The target is a NifU-family FeS assembly protein of the SUF system from Gemella: MSFSDLKDLYKQVILDHSKHPRNYGVIEDSYKLEMLNPSCGDKITVSMCIENNIITDIKFIGTGCSISLASASMLTEELKGLSVEKANEKIKDFLNMIMGTEYDADNLEDSISLENISKLPARVKCATLAWKITEKILEENKNS

The starting binder is a nanobody: EVQLVESGGGLVQAGGSLRLSCVASGITSDLFFAAWYRQPPGNERDWVATIFDDETFYADSVKGRFTVSRDNAKNTLYLQMNSLEPEDTATYYCWDFFDNIWGQGTLVTVSS

A model of the two together, with the target as the first chain:
Amino acid sequence: MSFSDLKDLYKQVILDHSKHPRNYGVIEDSYKLEMLNPSCGDKITVSMCIENNIITDIKFIGTGCSISLASASMLTEELKGLSVEKANEKIKDFLNMIMGTEYDADNLEDSISLENISKLPARVKCATLAWKITEKILEENKNS
Amino acid sequence: EVQLVESGGGLVQAGGSLRLSCVASGITSDLFFAAWYRQPPGNERDWVATIFDDETFYADSVKGRFTVSRDNAKNTLYLQMNSLEPEDTATYYCWDFFDNIWGQGTLVTVSS
């Protein structure tokens, strides 16, 4: 695959997730959390079911820029069916990628299309919002 | 080969307006996901504005005064700068997200 083919793929992936978000909605009687990004007004709710240490279902709903919606869509697709431990590993690698630090690219799927977001500081919060919400849900579930 | 070339910079009085252009050339650059940055003299490069498809985003310091747009037919990204202030003095750079490339920059000087 040439470099131009990879760029076109990343563009297509981001667009597709922004216009056709996966797992859109709210799960009733679930672990859920809503956060607002005050810089741009994005508001995302992530909800999930955890059974036997496995994320059996995960959804998001919200309003915001295309980047935050695309990132949330990718998150739900990549985490669904994972153990809490594997989900935390994936979240850590994604956040490291966005912050420009070392990460395992093999552990990321469609979300790798956002790898250059680290160069857009104002968009970092948009790209990470749903992932940070999920990190907090998993942290609260672990401690409860 | 992908290349970004900025133009339209110059000397302008405070309160004035200026339109910058960034022309993309090469096989893959279409400026679909692109941004403007600026580097004031002796300072770091600061983000100014972003365009993603039809969505635009602005730094607080330029909201309401600057407008980013794209002309797909000309493969050109624009930055319309109105109500310019001396603090807007900087070298302005175009950046393409997918190619991760920068232009060479165009200097804007706003005099009082």

The target site comprises helical residues between Ser4 and Lys19, the segment Cys65 to Ile67, and a helix and loop spanning Ser113 to Arg123. Numbering is sequential along each chain and follows no antibody scheme. All structures and binding changes are computational predictions, not observations. Each mutant is built on the running best, initially the starting nanobody, which has no reliable bound pose.

## F97H and N100E

Both mutations lie in the binder's CDR3, where Phe97 and Asn100 have no assignable contacts. Modelling the pair suggests poorer binding, and it is dropped. The mutant's pose is also uncertain, so contacts cannot explain the decline.

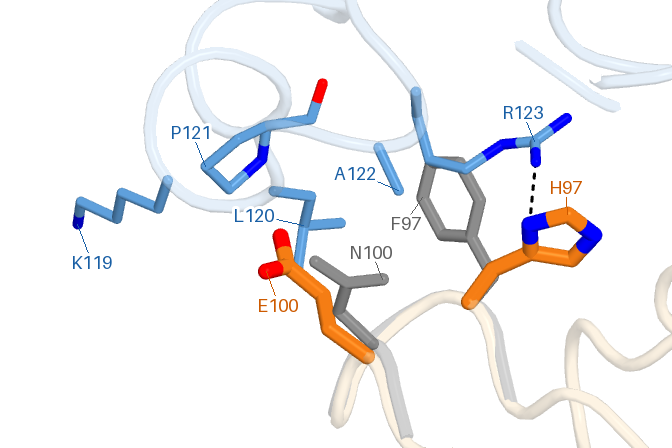
F97H and N100E near target Lys119 to Arg123, with the old binder laid onto the new pose, old side chains gray, new ones orange and target residues blue. Here and below, any dashes link polar atoms that lie close in one sampled model; a bond that most other predictions lack is treated as absent in the text.

## F32I

Isoleucine replaces CDR1 Phe32, whose contacts are likewise undefined. This variant is predicted to be a stronger binder and becomes the running best. A reliable pose emerges, with Ile32 against target Lys11. The smaller, branched side chain may better fit the lysine's hydrocarbon stem.

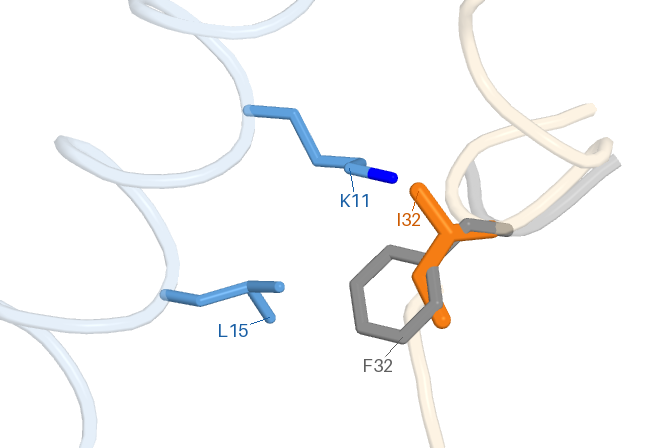
F32I with target Lys11 and Leu15.

## D53T and F97L

CDR2 Asp53 touches target Leu15 and forms a salt bridge with Lys19. Binder Phe97 lies against target Ile14, Leu114, Asn116 and Ile117. Predicted affinity falls sharply, and the pair is discarded. The pose becomes uncertain; losing the charge pair, the aromatic ring or both could be responsible.

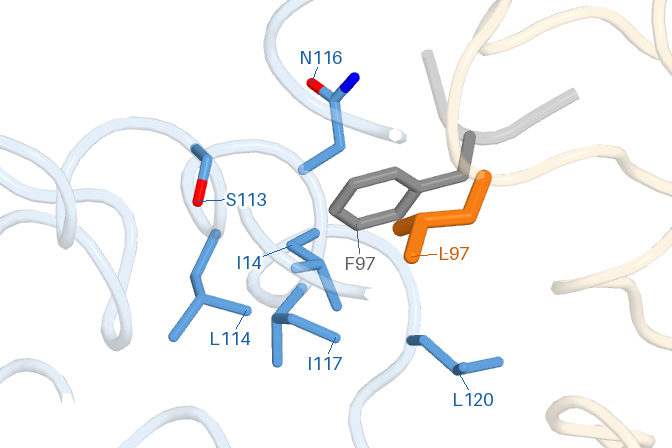
F97L with target Ile14, Leu114, Asn116 and Ile117.

## T28F and W95D

CDR1 Thr28 rests on target Ser4, while CDR3 Trp95 covers target Asn116, Lys119 and Leu120. The mutant is expected to bind far more loosely and is set aside. It has no dependable pose. Exchanging a broad ring for a carboxylate plausibly costs packing, although the two effects are not separated.

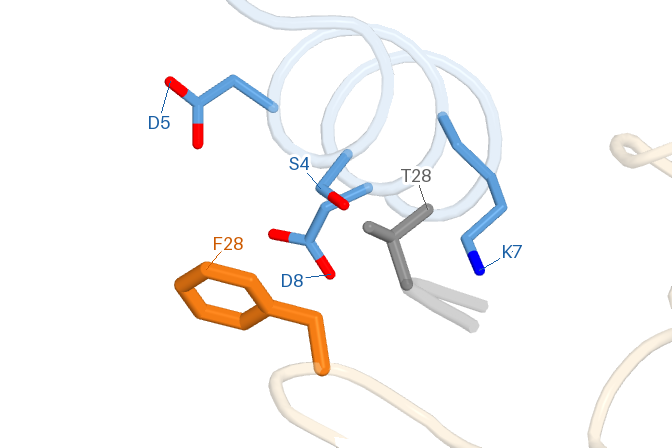
T28F with target Ser4, Asp5, Lys7 and Asp8.

## I32E and F97Y

Binder Ile32, against target Lys11, becomes acidic, and binder Phe97, against target Leu114 and Ile117, gains a hydroxyl. The calculation suggests poorer binding, so the pair is not kept. Without a reliable pose, there is no evidence that the glutamate pairs with Lys11, and this mutant alone cannot assign the loss.

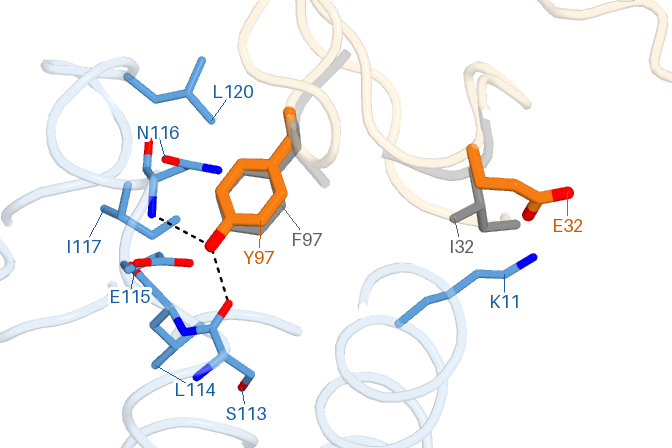
I32E and F97Y with target Lys11 and Ser113 to Ile117.

## F33R and F97N

CDR1 Phe33 contacts target Ile67, Ile117 and Leu120, and binder Phe97 shares Ile117 with it. This variant is a much weaker binder in the model and is rejected. No clear pose remains. Two polar replacements probably suit this hydrophobic surface poorly, though their individual costs are unknown.

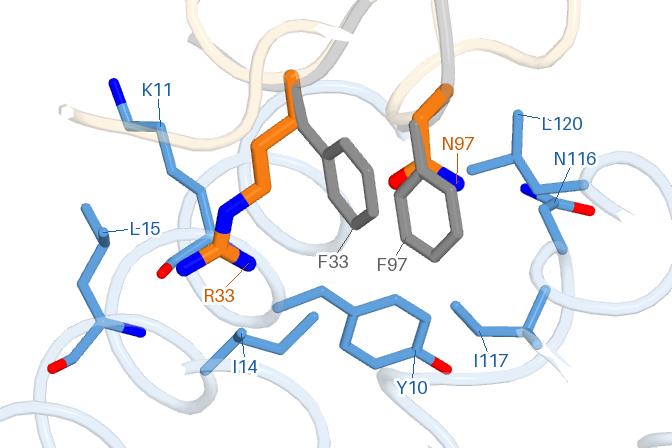
F33R and F97N laid onto the earlier design's pose, with target Ile14, Asn116, Ile117 and Leu120.

## T28Y

Tyrosine replaces binder Thr28, which touches target Ser4. Computed affinity declines, and threonine stays. The mutant cannot be placed with confidence, perhaps because a bulky ring is hard to accommodate beside the target's N-terminal helix.

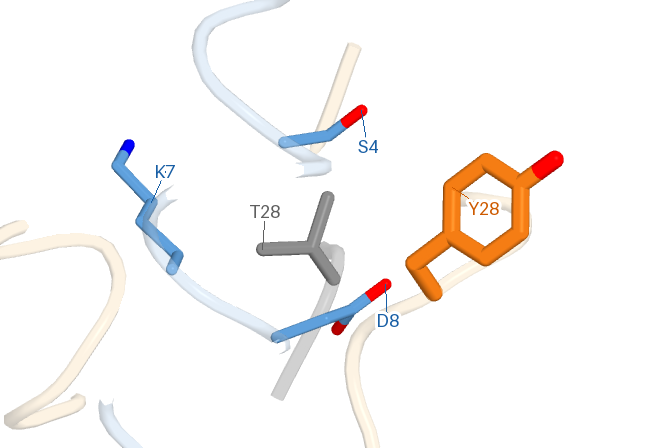
T28Y with target Ser4, Lys7 and Asp8.

## F57Y

CDR2 Phe57, lying against target Cys65 and Arg123, gains a hydroxyl. Binding is predicted to be looser, so phenylalanine is retained. Tyr57 touches the same residues, and the contacts leave the loss unexplained.

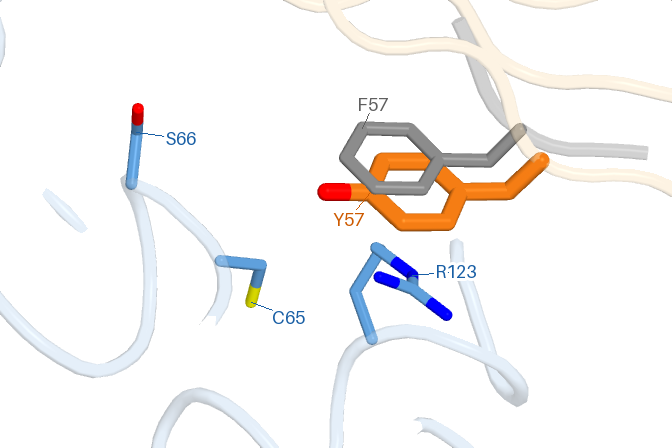
F57Y with target Cys65, Ser66 and Arg123.

## T50W

Tryptophan replaces CDR2 Thr50, which only grazes target Leu120. Modelling suggests far poorer binding, and the mutation is dropped. The pose is no longer reliable, possibly because the space beside Leu120 is too small for an indole ring.

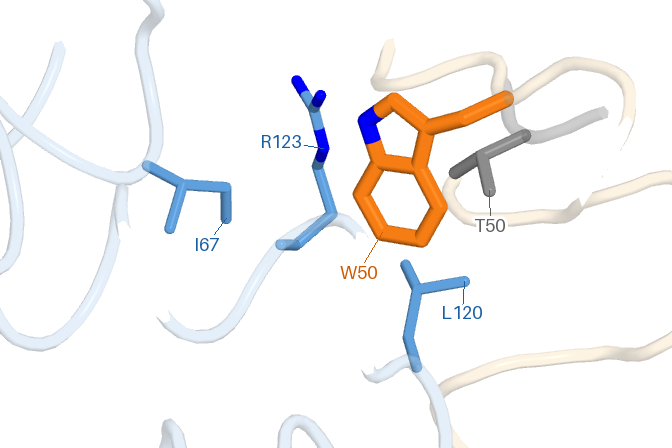
T50W with target Ile67, Leu120 and Arg123.

## F97Y

Binder Phe97 contacts target Ile14, Leu114, Asn116 and Ile117, and its backbone hydrogen-bonds to Asn116. The F97Y variant is predicted to be a stronger binder and becomes the running best.

Tyr97 gives up the Ile14 contact, keeps the others and adds hydrogen bonds to the target backbone at Ser113, Leu114 and Asn116. Its hydroxyl probably anchors the ring to polar main-chain groups. This result also implicates I32E in the earlier decline of I32E with F97Y.

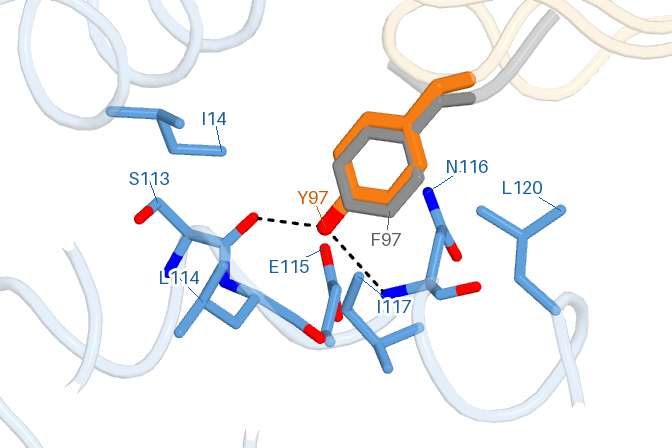
F97Y with target Ile14 and Ser113 to Ile117.

## F52L and E55D

In CDR2, Phe52 spans target Ile14, Leu15, Ser66 and Ile67. Binder Glu55 touches target Cys65 and Ser66, hydrogen-bonding to the serine's backbone and side chain. Predicted affinity declines, and neither mutation is kept.

Leu52 reaches only Ile67, while Asp55 preserves the hydrogen bonds but loses its packing. Reduced contact at either position could account for the result.

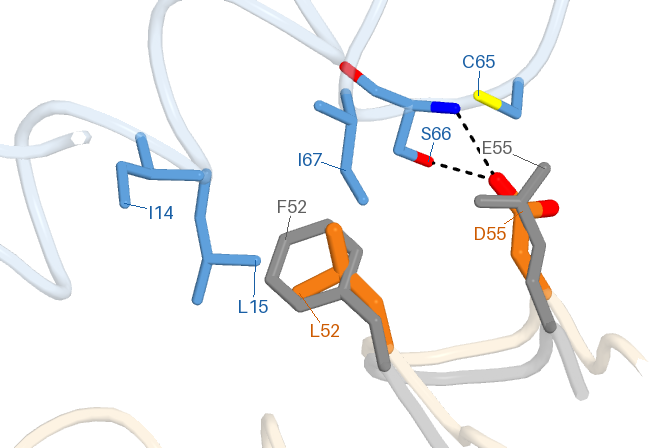
F52L and E55D with target Ile14, Leu15 and Cys65 to Ile67.

## E55L

Leucine replaces binder Glu55, the hydrogen-bond partner of target Ser66. The mutant is expected to bind much more loosely and is discarded. It lacks a dependable pose, probably because a hydrocarbon side chain cannot accept those bonds.

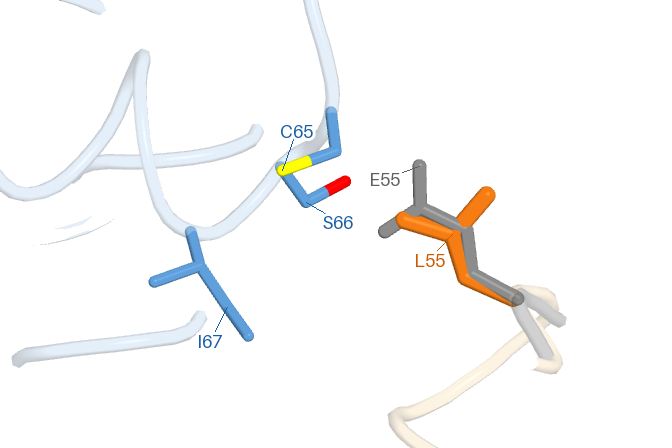
E55L with target Cys65, Ser66 and Ile67.

## E55T

The same glutamate, set against target Cys65 and Ser66, becomes the small, polar threonine. The calculation suggests far poorer binding, so Glu55 stays. The pose is again uncertain. Polarity alone seems insufficient, and the position may need both the reach and the carboxylate of glutamate.

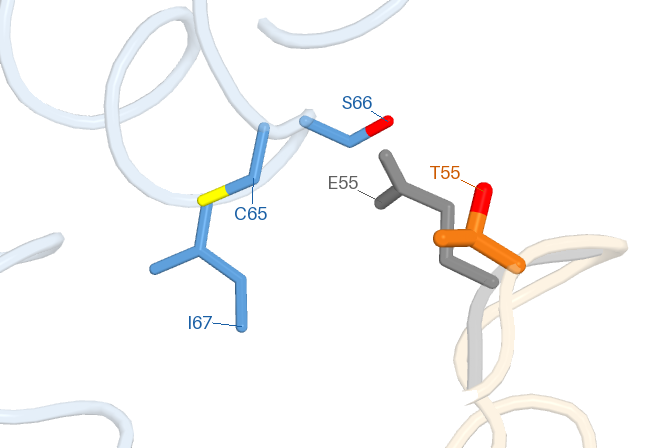
E55T with target Cys65, Ser66 and Ile67.

## T50V and N100D

In the running best, Thr50 now rests against target Leu120, and Asn100 against target Asn116. The double variant is predicted to be a much stronger binder, and both mutations are carried forward.

Val50 keeps the Leu120 contact, with a methyl in place of a hydroxyl. Asp100 still touches Asn116 and also meets target Lys119, forming a salt bridge. Both the hydrophobic match and the charge pair may contribute, but neither mutation is tested alone.

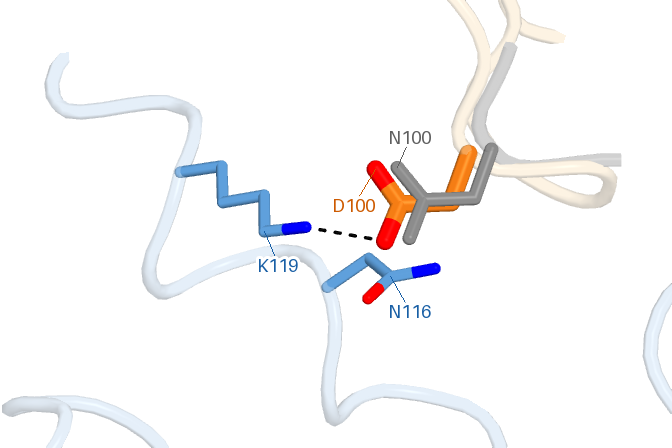
N100D with target Asn116 and Lys119.

## T28S

This mutation removes a methyl from binder Thr28, beside target Ser4. Predicted binding is about on par with the running best, which keeps threonine. Ser28 maintains the contact, suggesting that the methyl contributes little.

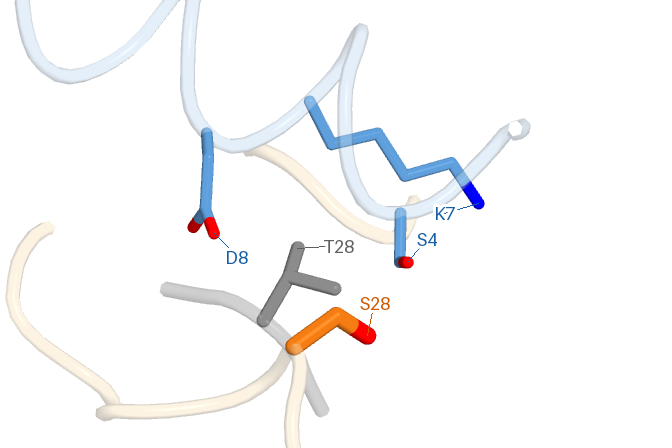
T28S with target Ser4, Lys7 and Asp8.

## V50A

Alanine replaces binder Val50, which sits against target Leu120. Modelling suggests poorer binding, and valine is retained. Ala50 scarcely reaches the leucine. Together with T50W, this points to a space that alanine underfills and tryptophan overfills.

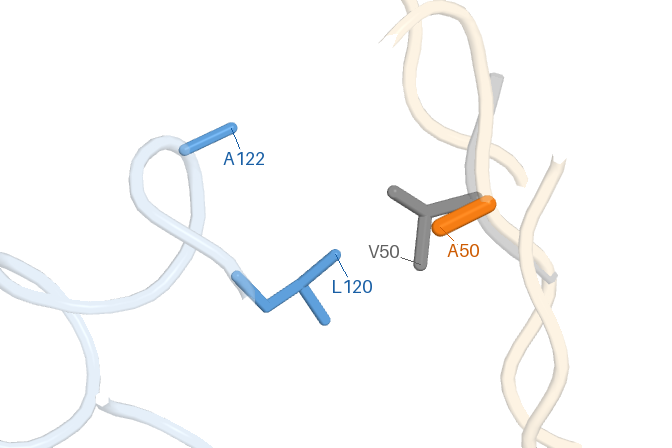
V50A with target Leu120 and Ala122.

## Final design and target preferences

The best design carries F32I, T50V, F97Y and N100D. It has a confidently modelled interface and is predicted to bind far better than the start.

Its sequence is: EVQLVESGGGLVQAGGSLRLSCVASGITSDLIFAAWYRQPPGNERDWVAVIFDDETFYADSVKGRFTVSRDNAKNTLYLQMNSLEPEDTATYYCWDYFDDIWGQGTLVTVSS

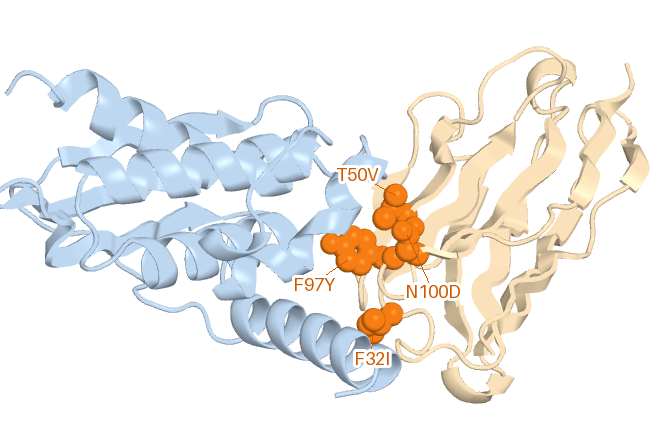
The final complex, with the target pale blue, the binder pale orange and side chains that differ from the start as orange spheres.

The predictions favor a hydrophobic, largely aromatic core over target Ile14, Leu15, Ile67, Ile117 and Leu120, supplied by binder Phe33, Phe52 and Trp95, with a valine-sized side chain at position 50. Tyrosine is preferred at binder position 97, where it combines ring packing with hydrogen bonds to the target backbone, and isoleucine at 32, against target Lys11. Binder Phe98 contacts target Tyr10, Lys11 and Ile14, framework Tyr37 bonds to the backbone of target Lys119, and framework Trp47 touches target Ala122, though these positions are untested.

Acidic binder residues complete the modelled interface: Asp53 pairs with target Lys19, Asp100 pairs with target Lys119, and Glu55 hydrogen-bonds to target Ser66.

In the binder, the predictions disfavor bulky rings at 28 and 50, alanine at 50, leucine or threonine at 55, and tyrosine at 57. Glutamate at 32 also appears unfavorable despite the nearby target lysine. The aromatic rings at 33, 52, 95 and 97 seem best preserved, although that evidence comes only from double mutants.